Mutating a minibinder against a ketosteroid isomerase-like protein

The starting design was a 70-residue minibinder that laid its first and third helices against a largely helical face of its target, a ketosteroid isomerase-like protein from Nocardiopsis.

Target sequence: MRSQARAPDITAGDVAATIGAEHVRLSYHYLDQADMEGYMSLLDPEARLHHPGHPVSRGPDEAAAAMESLAYTRGRHRIFKTVSEGDTVAAIGRFTGRAAPFGNTYETEFVDVFTLSGHGLLLSCRRFCWNGRN

Starting binder: MTKREAVEEFLEQFREWMGDGFDEEDAERALDRIDPDSPEARRIRRQLYTARHVFRAVRLILAEEEAEEQ

Predicted complex (target, then binder):
């Protein structure tokens, strides 16, 4: 039976964006579990990550090392909201972790701005932080 | 195009990017024959992980489409 209403027109790029937004959420899960192989599998081989207090990370191996160096694998990410448009995803959240020199817990609020590859992988990330450790 | 058609086009592009010869079962067999700590094993595992995440996300998209059609 022919439908009188048509579904919105979508593209392969829209599919990639949907997949990539899911991978943004999954990336925080892998960091919280310190599962670096899982984390790296979500990154495009050409990924570039910009986090305060660390030089730019080029590729999955440098990105994983950066996350460990910044101690983002020793805590928990809580994502309050994501906003997506095209190949861009902004994730708004809070990280609760431990500062290495003191062992005290800390919280930092952040916005991560991701770009996604046409294959649904994370191509870049830039973190903006407020009130706390970077 | 429809969501199903867009998904099919995405998968075609993804498989081309992964390489026409990529086969998950062949990759798994290759891993059984090499040192699990080698750089080659790490590369293959990452490739498998990436593919499985993409295919899982695709299945979720298609499952949502089926539910909406119900």
């Amino acid at each position: 039976m022919r439908s009188q209403a048509r579904a919105p027109d979508i593209t392969a790029g829209d599919v990639a964006a949907t997949i990539g937004a899911e991978h943004v959420r999954l990336s925080y899960h892998y960091l919280d579990q310190a599962d670096m192989e899982g984390y790296m599998s979500l990154l495009d081989p050409e990924a570039r990550l910009h986090h305060p207090g660390h030089p730019v990370s080029r590729g999955p191996d440098e990105a994983a090392a950066a996350m460990e160096s910044l101690a983002y694998t020793r805590g928990r990410h809580r994502i309050f909201k994501t906003v997506s448009e095209g190949d861009t995803v902004a994730a708004i959240g809070r990280f609760t972790g431990r500062a290495a020199p003191f062992g005290n817990t800390y919280e930092t609020e952040f916005v991560d701005v991701f770009t996604l590859s046409g294959h649904g992988l994370l191509l870049s990330c830039r973190r903006f932080c407020w009130n706390g450790r970077n | 195009m429809t969501k199903r058609e867009a998904v099919e086009e995405f998968l075609e592009q993804f498989r081309e990017w992964m390489g026409d010869g990529f086969d998950e079962e062949d990759a798994e067999r290759a891993l059984d024959r090499i040192d699990p700590d080698s750089p080659e094993a790490r590369r293959i595992r990452r490739q498998l992980y990436t593919a499985r995440h993409v295919f899982r996300a695709v299945r979720l998209i298609l499952a949502e489409e089926e539910a909406e059609e119900q």

All structures and effects on binding described here were computed by a model, and none was measured.

Helix 1 of the binder ran from the target's I10, A12 and V15 to its H119 and L121. Helix 3 crossed the target's I19, Y30 and S41 and formed salt bridges with its D61. Each mutant was made from and compared with the baseline, meaning the best design up to that point. Residues belong to the binder unless identified as the target's.

A6→Y replaced a small helix 1 residue that rested against the target's I10 and T11. The result was a large predicted loss, and the mutant could not be placed reliably on the target. Alanine lets a helix approach a surface closely, and there was probably no room for a tyrosine ring.

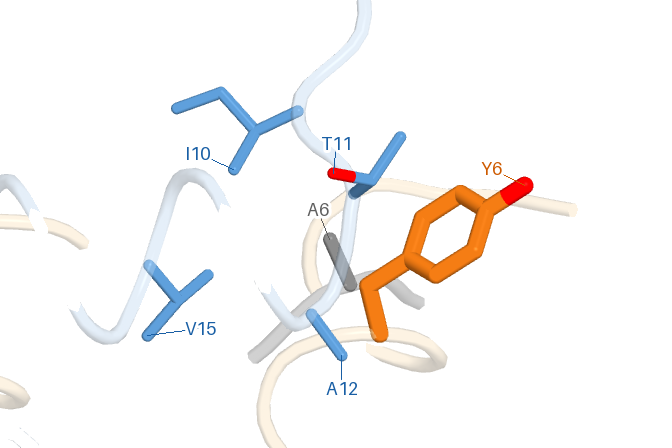
A6→Y near the target's I10 and T11, with the old side chain gray, the new one orange and target residues blue. These views use one predicted model apiece and draw its polar contacts as dashes; the description keeps to bonds found in a majority of the models.

Q13→R/W17→Y altered two neighboring turns of helix 1. Q13 had only grazed the target's A12 and H119, while W17 lay against the target's P45, H119 and L121. Predicted binding was improved, and this mutant became the baseline. R13 remained at the fringe, and Y17 kept the tryptophan's contacts except for the proline. A smaller, more polar ring may have suited this edge, or arginine may have complemented an acidic target, but the two effects were not separated.

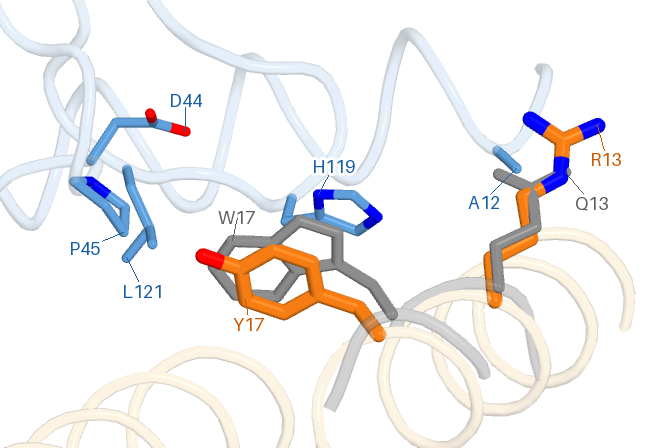
Q13→R/W17→Y beside the target's A12, P45, H119 and L121.

Y17→F/A57→Q removed the hydroxyl from the ring touching the target's H119 and L121, and enlarged a helix 3 alanine facing the target's I19. The pair was predicted to diminish binding sharply, leaving no dependable binding position. Glutamine may have crowded a close, nonpolar contact, though the missing hydroxyl could also have mattered.

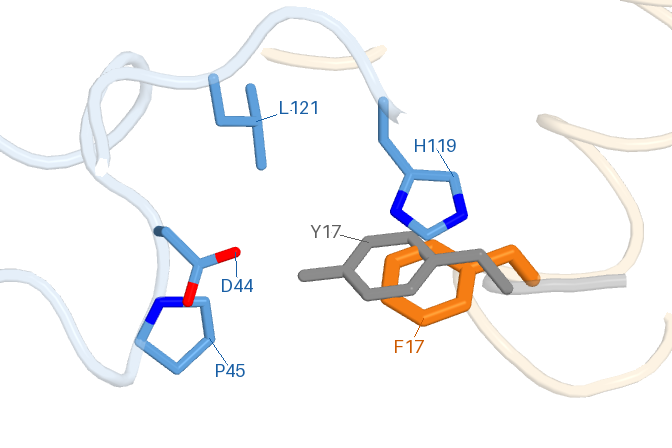
Y17→F laid onto the baseline pose, near the target's H119 and L121.

In H53→N/L60→R, both on helix 3, the original histidine sat among the target's H23, L26, Y30 and L42 and hydrogen-bonded to its Y30 and S41. L60 had no consistent partner. Predicted binding was essentially unchanged, so the baseline stayed. N53 preserved both hydrogen bonds, and R60 formed a salt bridge with the target's E22. An amide can donate and accept hydrogen bonds much as histidine does, which probably explains why it was tolerated.

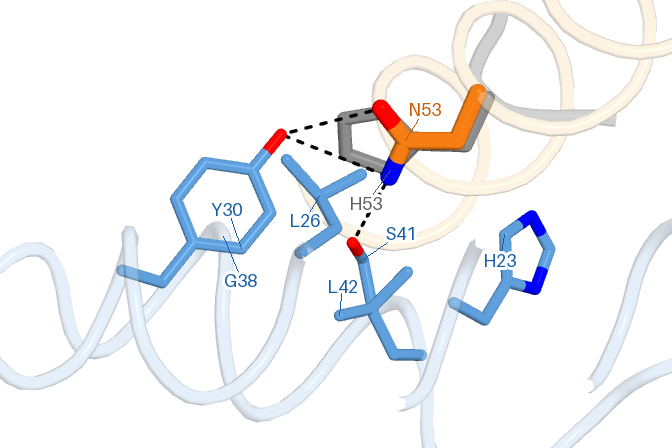
H53→N among the target's H23, L26, Y30, S41 and L42.

F10→L/R46→K made a conservative change on each contacting helix. F10 was nestled among the target's A12, V15, A16, I19 and H119, while R46 lay along the target's M40 and S41 and paired with its D61. Predicted binding fell steeply, and no convincing complex emerged. Leucine lacks the broad ring and lysine has less reach than arginine, so either could have spoiled the fit.

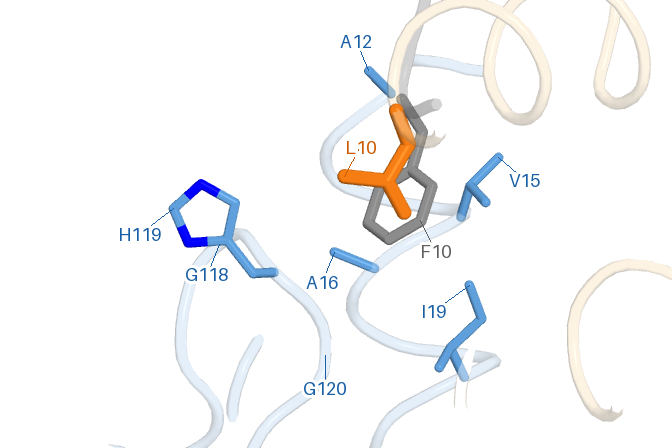
F10→L laid onto the baseline pose, near the target's V15, I19 and H119.

T50→H changed a helix 3 threonine that hydrogen-bonded to the backbone of the target's S41 and touched its L121. This was expected to hurt badly. H50 still met the leucine, but the backbone bond disappeared, as did the bond from H53 to the same serine. New packing by Y49 and V54 did not compensate. The bulkier ring seemed to disturb a closely fitted set of polar contacts.

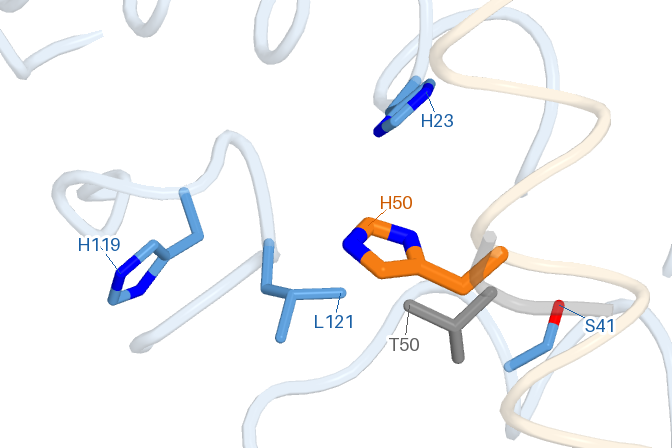
T50→H beside the target's S41 and L121.

V7→M/V58→I enlarged two valines, one on helix 1 against the target's V15 and one on helix 3 just within reach of its I19. A large predicted loss followed. M7 kept its partner and I58 packed more fully on the target's I19, so the contacts did not explain the result.

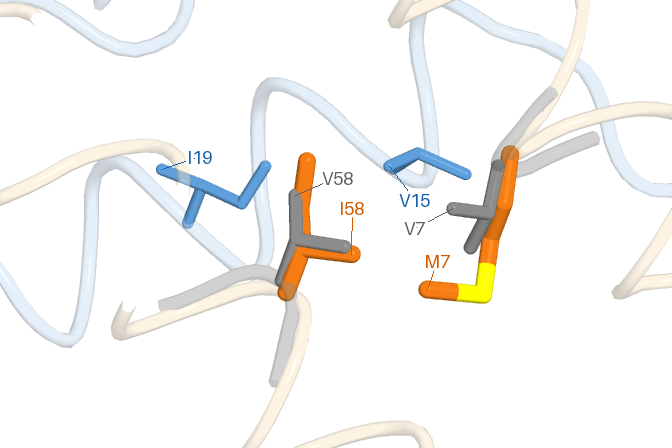
V7→M/V58→I with the target's V15 and I19.

K3→D/I61→S reversed a charge next to the target's I10 and shortened a helix 3 residue covering its T18 and I19. Predicted binding was greatly reduced, and the binder's placement became uncertain. Both replacements are short and polar, so lost nonpolar packing at either site was a plausible cause.

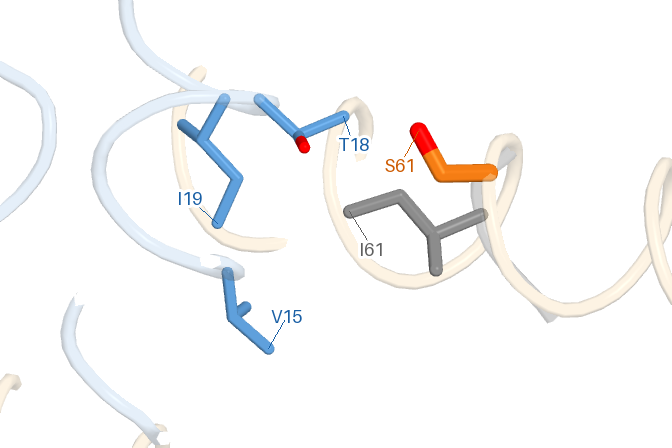
I61→S laid onto the baseline pose, near the target's T18 and I19.

R45→Y/R46→I replaced adjacent arginines on helix 3. R45 formed a salt bridge with the target's E37, and R46 formed one with its D61 while touching its M40 and S41. The mutations were predicted to diminish binding severely, with no trustworthy pose. Removing two positive charges opposite acidic residues probably contributed, although neither change was examined alone.

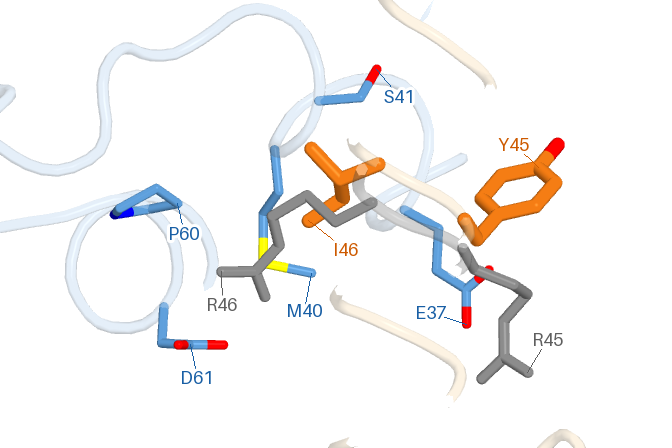
R45→Y/R46→I laid onto the baseline pose, near the target's E37, M40 and D61.

F10→T/R46→N put small polar residues in place of the ring beside the target's V15 and I19 and the arginine paired with its D61. The predicted loss was large, and the model found no clear way to seat the binder. Threonine presumably left the ring's space underfilled, while neutral asparagine could not form a salt bridge.

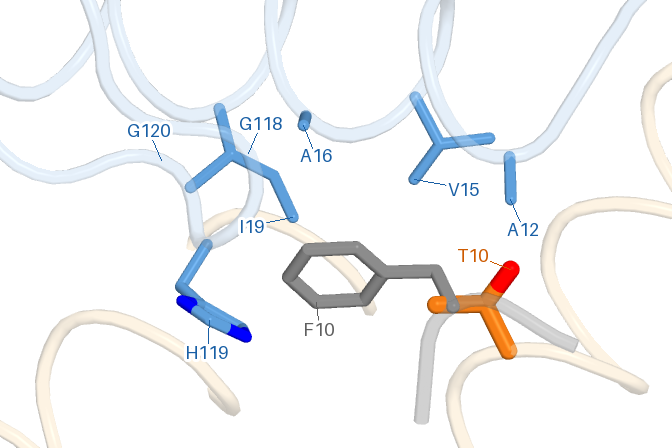
F10→T laid onto the baseline pose, near the target's V15, I19 and H119.

F10→Y/H53→N added a hydroxyl to that same ring, which also touched the target's H119, and revisited the histidine bonded to the target's Y30 and S41. The pair was predicted to boost binding and became the baseline. Y10 retained the phenylalanine's packing and added a hydrogen bond to the backbone of the target's H119. N53 kept both polar links, and Y49 gained a hydrogen bond to the target's D35. Since H53→N had appeared in a neutral mutant, tyrosine was the likelier source of the gain, though it was not isolated.

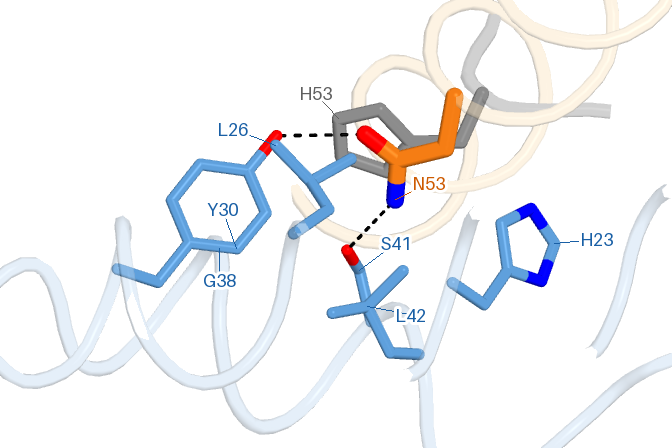
H53→N with the target's L26, Y30, S41 and L42.

Y49→S/N53→W shrank one helix 3 residue and enlarged another. Y49 spread across the target's Y30, D35, E37, G38 and S41, and N53 bonded to the target's Y30 and S41. This combination was expected to hurt greatly, and it yielded no reliable complex. Tryptophan was probably too bulky for the asparagine's site, and serine may have been too short to replace the tyrosine's contacts.

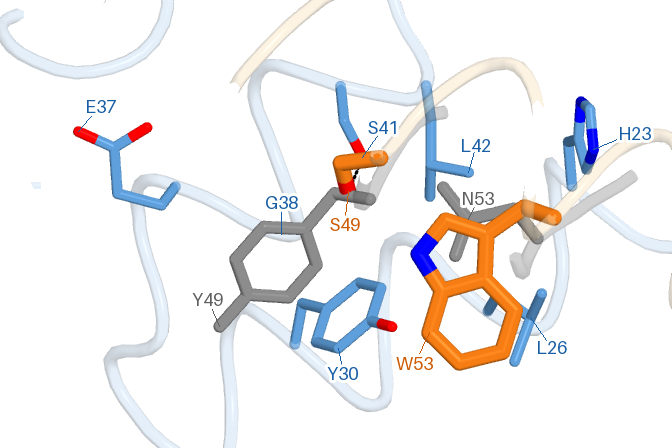
Y49→S/N53→W near the target's Y30, E37, G38 and S41.

L60→R was then tried alone, at a leucine that now touched the target's E22. Predicted binding stayed about level, and the mutation was not kept. Arginine again formed a salt bridge with that glutamate. Charge pairs at an interface's rim often add little, because water already satisfies both partners, and that may have applied here.

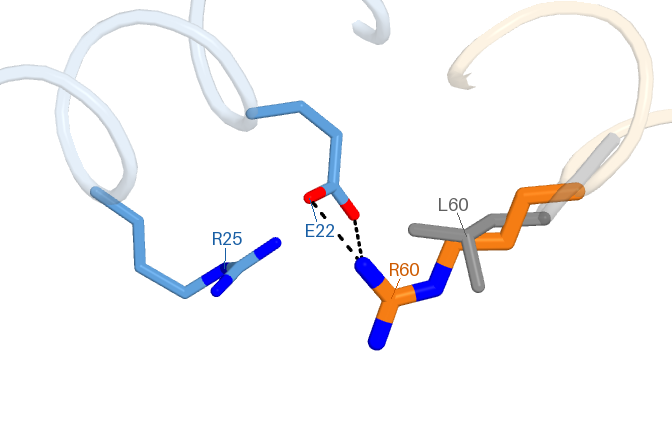
L60→R beside the target's E22 and R25.

Y10→W/V58→I enlarged the ring bonded to the backbone of the target's H119, along with the valine that brushed its I19. Predicted binding was much reduced. W10 touched the same residues as tyrosine but bonded to the backbone of the target's G118 instead, and R13 lost a contact with the target's A12. I58 hardly reached the target. The larger ring may have fitted awkwardly, but V58→I had now appeared in two large predicted losses and could not be cleared.

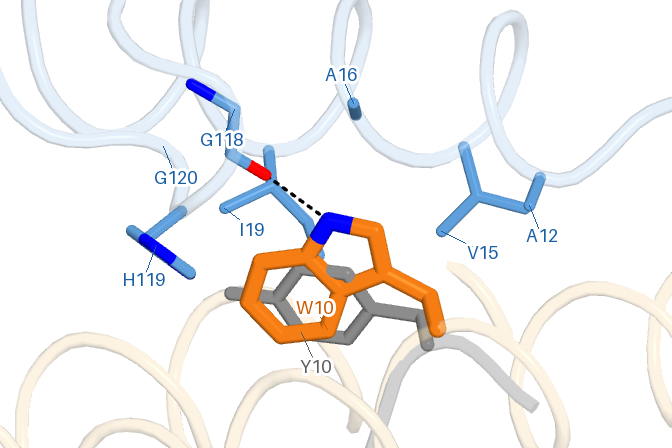
Y10→W among the target's V15, I19, G118 and H119.

Y10→V/I61→S trimmed two side chains, the tyrosine lying between the target's V15, I19 and H119 and the isoleucine by its T18. The outcome was a heavy predicted loss with no well-defined pose. The pair likely removed too much nonpolar surface from this target helix, and valine could not supply the tyrosine's hydrogen bond.

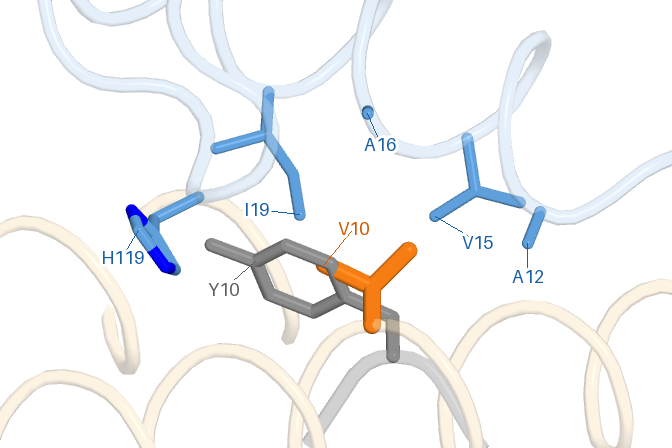
Y10→V near the target's A12, V15, I19 and H119.

A57→P changed the helix 3 alanine that sat against the target's I19 and E22. It was predicted to diminish binding strongly. Proline kept both contacts, but N53 no longer packed against the target's Y30, nor R13 against its A12. Proline lacks the backbone NH that a helix uses for hydrogen bonding, so it probably strained helix 3.

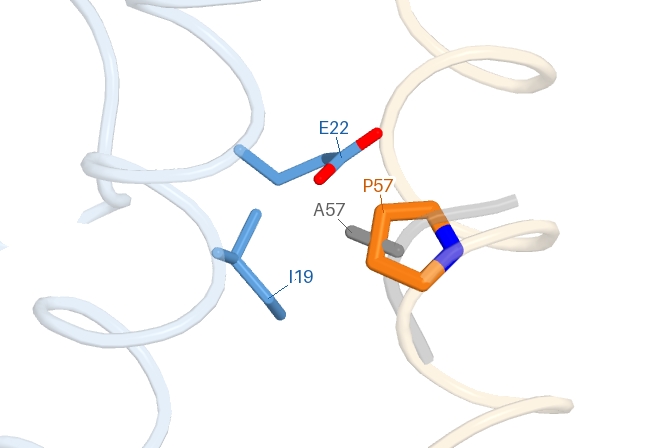
A57→P facing the target's I19 and E22.

T50→I/A57→M placed larger hydrophobic residues at the threonine bonded to the backbone of the target's S41 and the alanine against its I19 and E22. Predicted binding dropped far below the baseline, and the binder shifted. I50 touched the serine without bonding to it, M57 lay against the target's E22 and H23, and K3 and A6 lost their hold on the target's I10. The added bulk may have levered the binder out of position, with consequences as far away as helix 1.

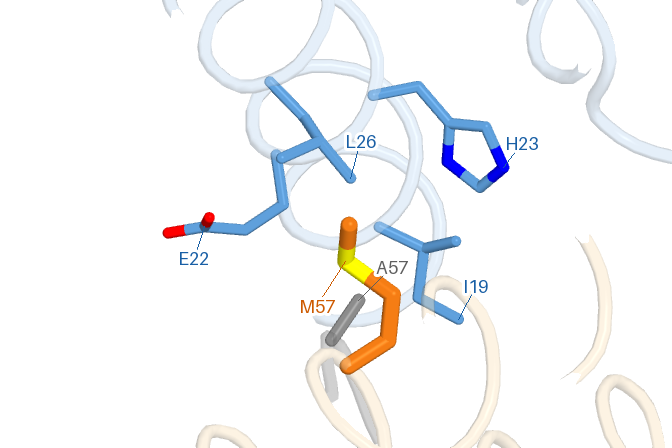
A57→M near the target's I19, E22 and H23.

Y10→R put a flexible, charged side chain where tyrosine touched the target's A12, V15, A16, I19 and H119. On its own, this produced a large predicted loss. R10 reached only the target's I19 and H119 and lacked the backbone hydrogen bond, while A6, E9 and R13 also lost contacts. This mostly nonpolar site seemed to need a ring to keep helix 1 seated.

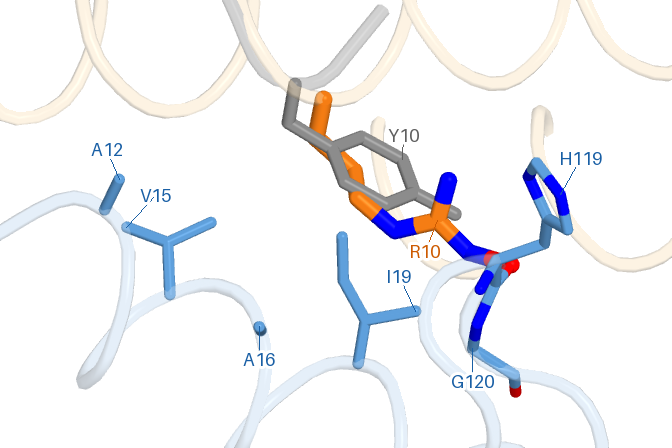
Y10→R among the target's A12, V15, I19 and H119.

Y49→R made the same substitution on helix 3, where tyrosine hydrogen-bonded to the target's D35 and touched its Y30, E37, G38 and S41. The mutation brought a predicted gain and was carried forward. R49 formed a salt bridge with the target's D35 and still touched its S41, although R45 lost its bridge to the target's E37. A positive charge probably suited this acidic patch better than the ring did, even with less packing.

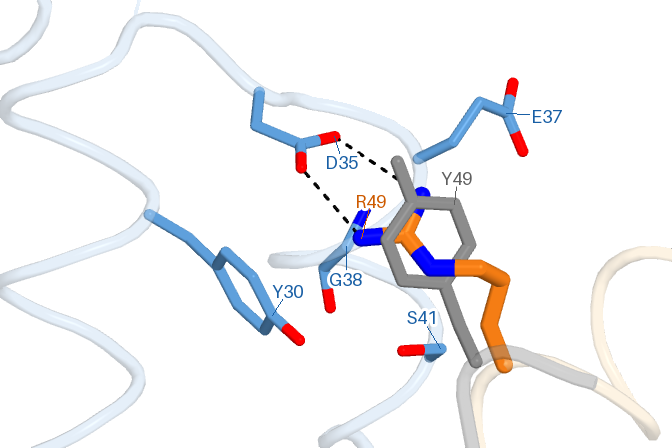
Y49→R beside the target's D35, E37 and S41.

That mutant was the best design overall. It carried F10→Y/Q13→R/W17→Y/Y49→R/H53→N, its interface was modelled with confidence, and its predicted binding was greatly improved over the start.

Final binder: MTKREAVEEYLERFREYMGDGFDEEDAERALDRIDPDSPEARRIRRQLRTARNVFRAVRLILAEEEAEEQ

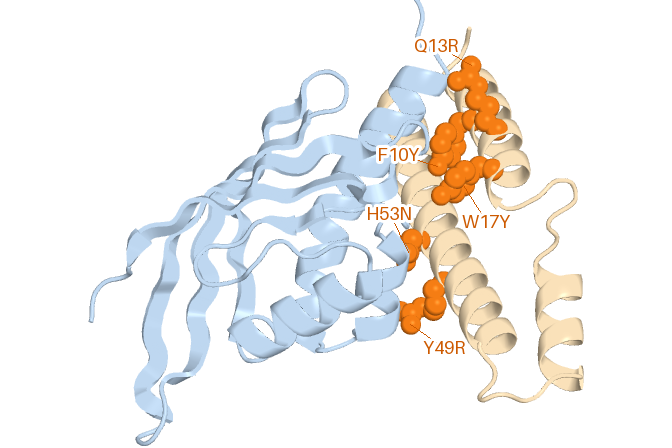
The whole final complex, with the target pale blue, the binder pale orange and side chains that differ from the start as orange spheres.

On helix 1, the predictions favored a single aromatic ring at position 10, packed among the target's A12, V15, A16 and I19, preferably a tyrosine that also bonded to the backbone of its H119. Arginine was disfavored there, as was every pair that included a smaller or larger replacement. R13 and Y17 were favored together, with the ring resting on the target's H119 and L121.

On helix 3, the predictions favored arginines at positions 46 and 49, opposite the target's D61 and D35, though the case for R46 rested on double mutants. They also favored compact hydrogen-bonding residues around the target's Y30 and S41, namely threonine at 50 and asparagine or histidine at 53. An extra salt bridge from position 60 offered no predicted benefit.

The changes to avoid, by these predictions, were bulk at A6, proline at A57 and replacements that broke T50's bond to the target backbone. With less certainty, because they came in pairs, the same went for enlarging V7, N53, A57 or V58 and for putting short polar residues at K3 or I61.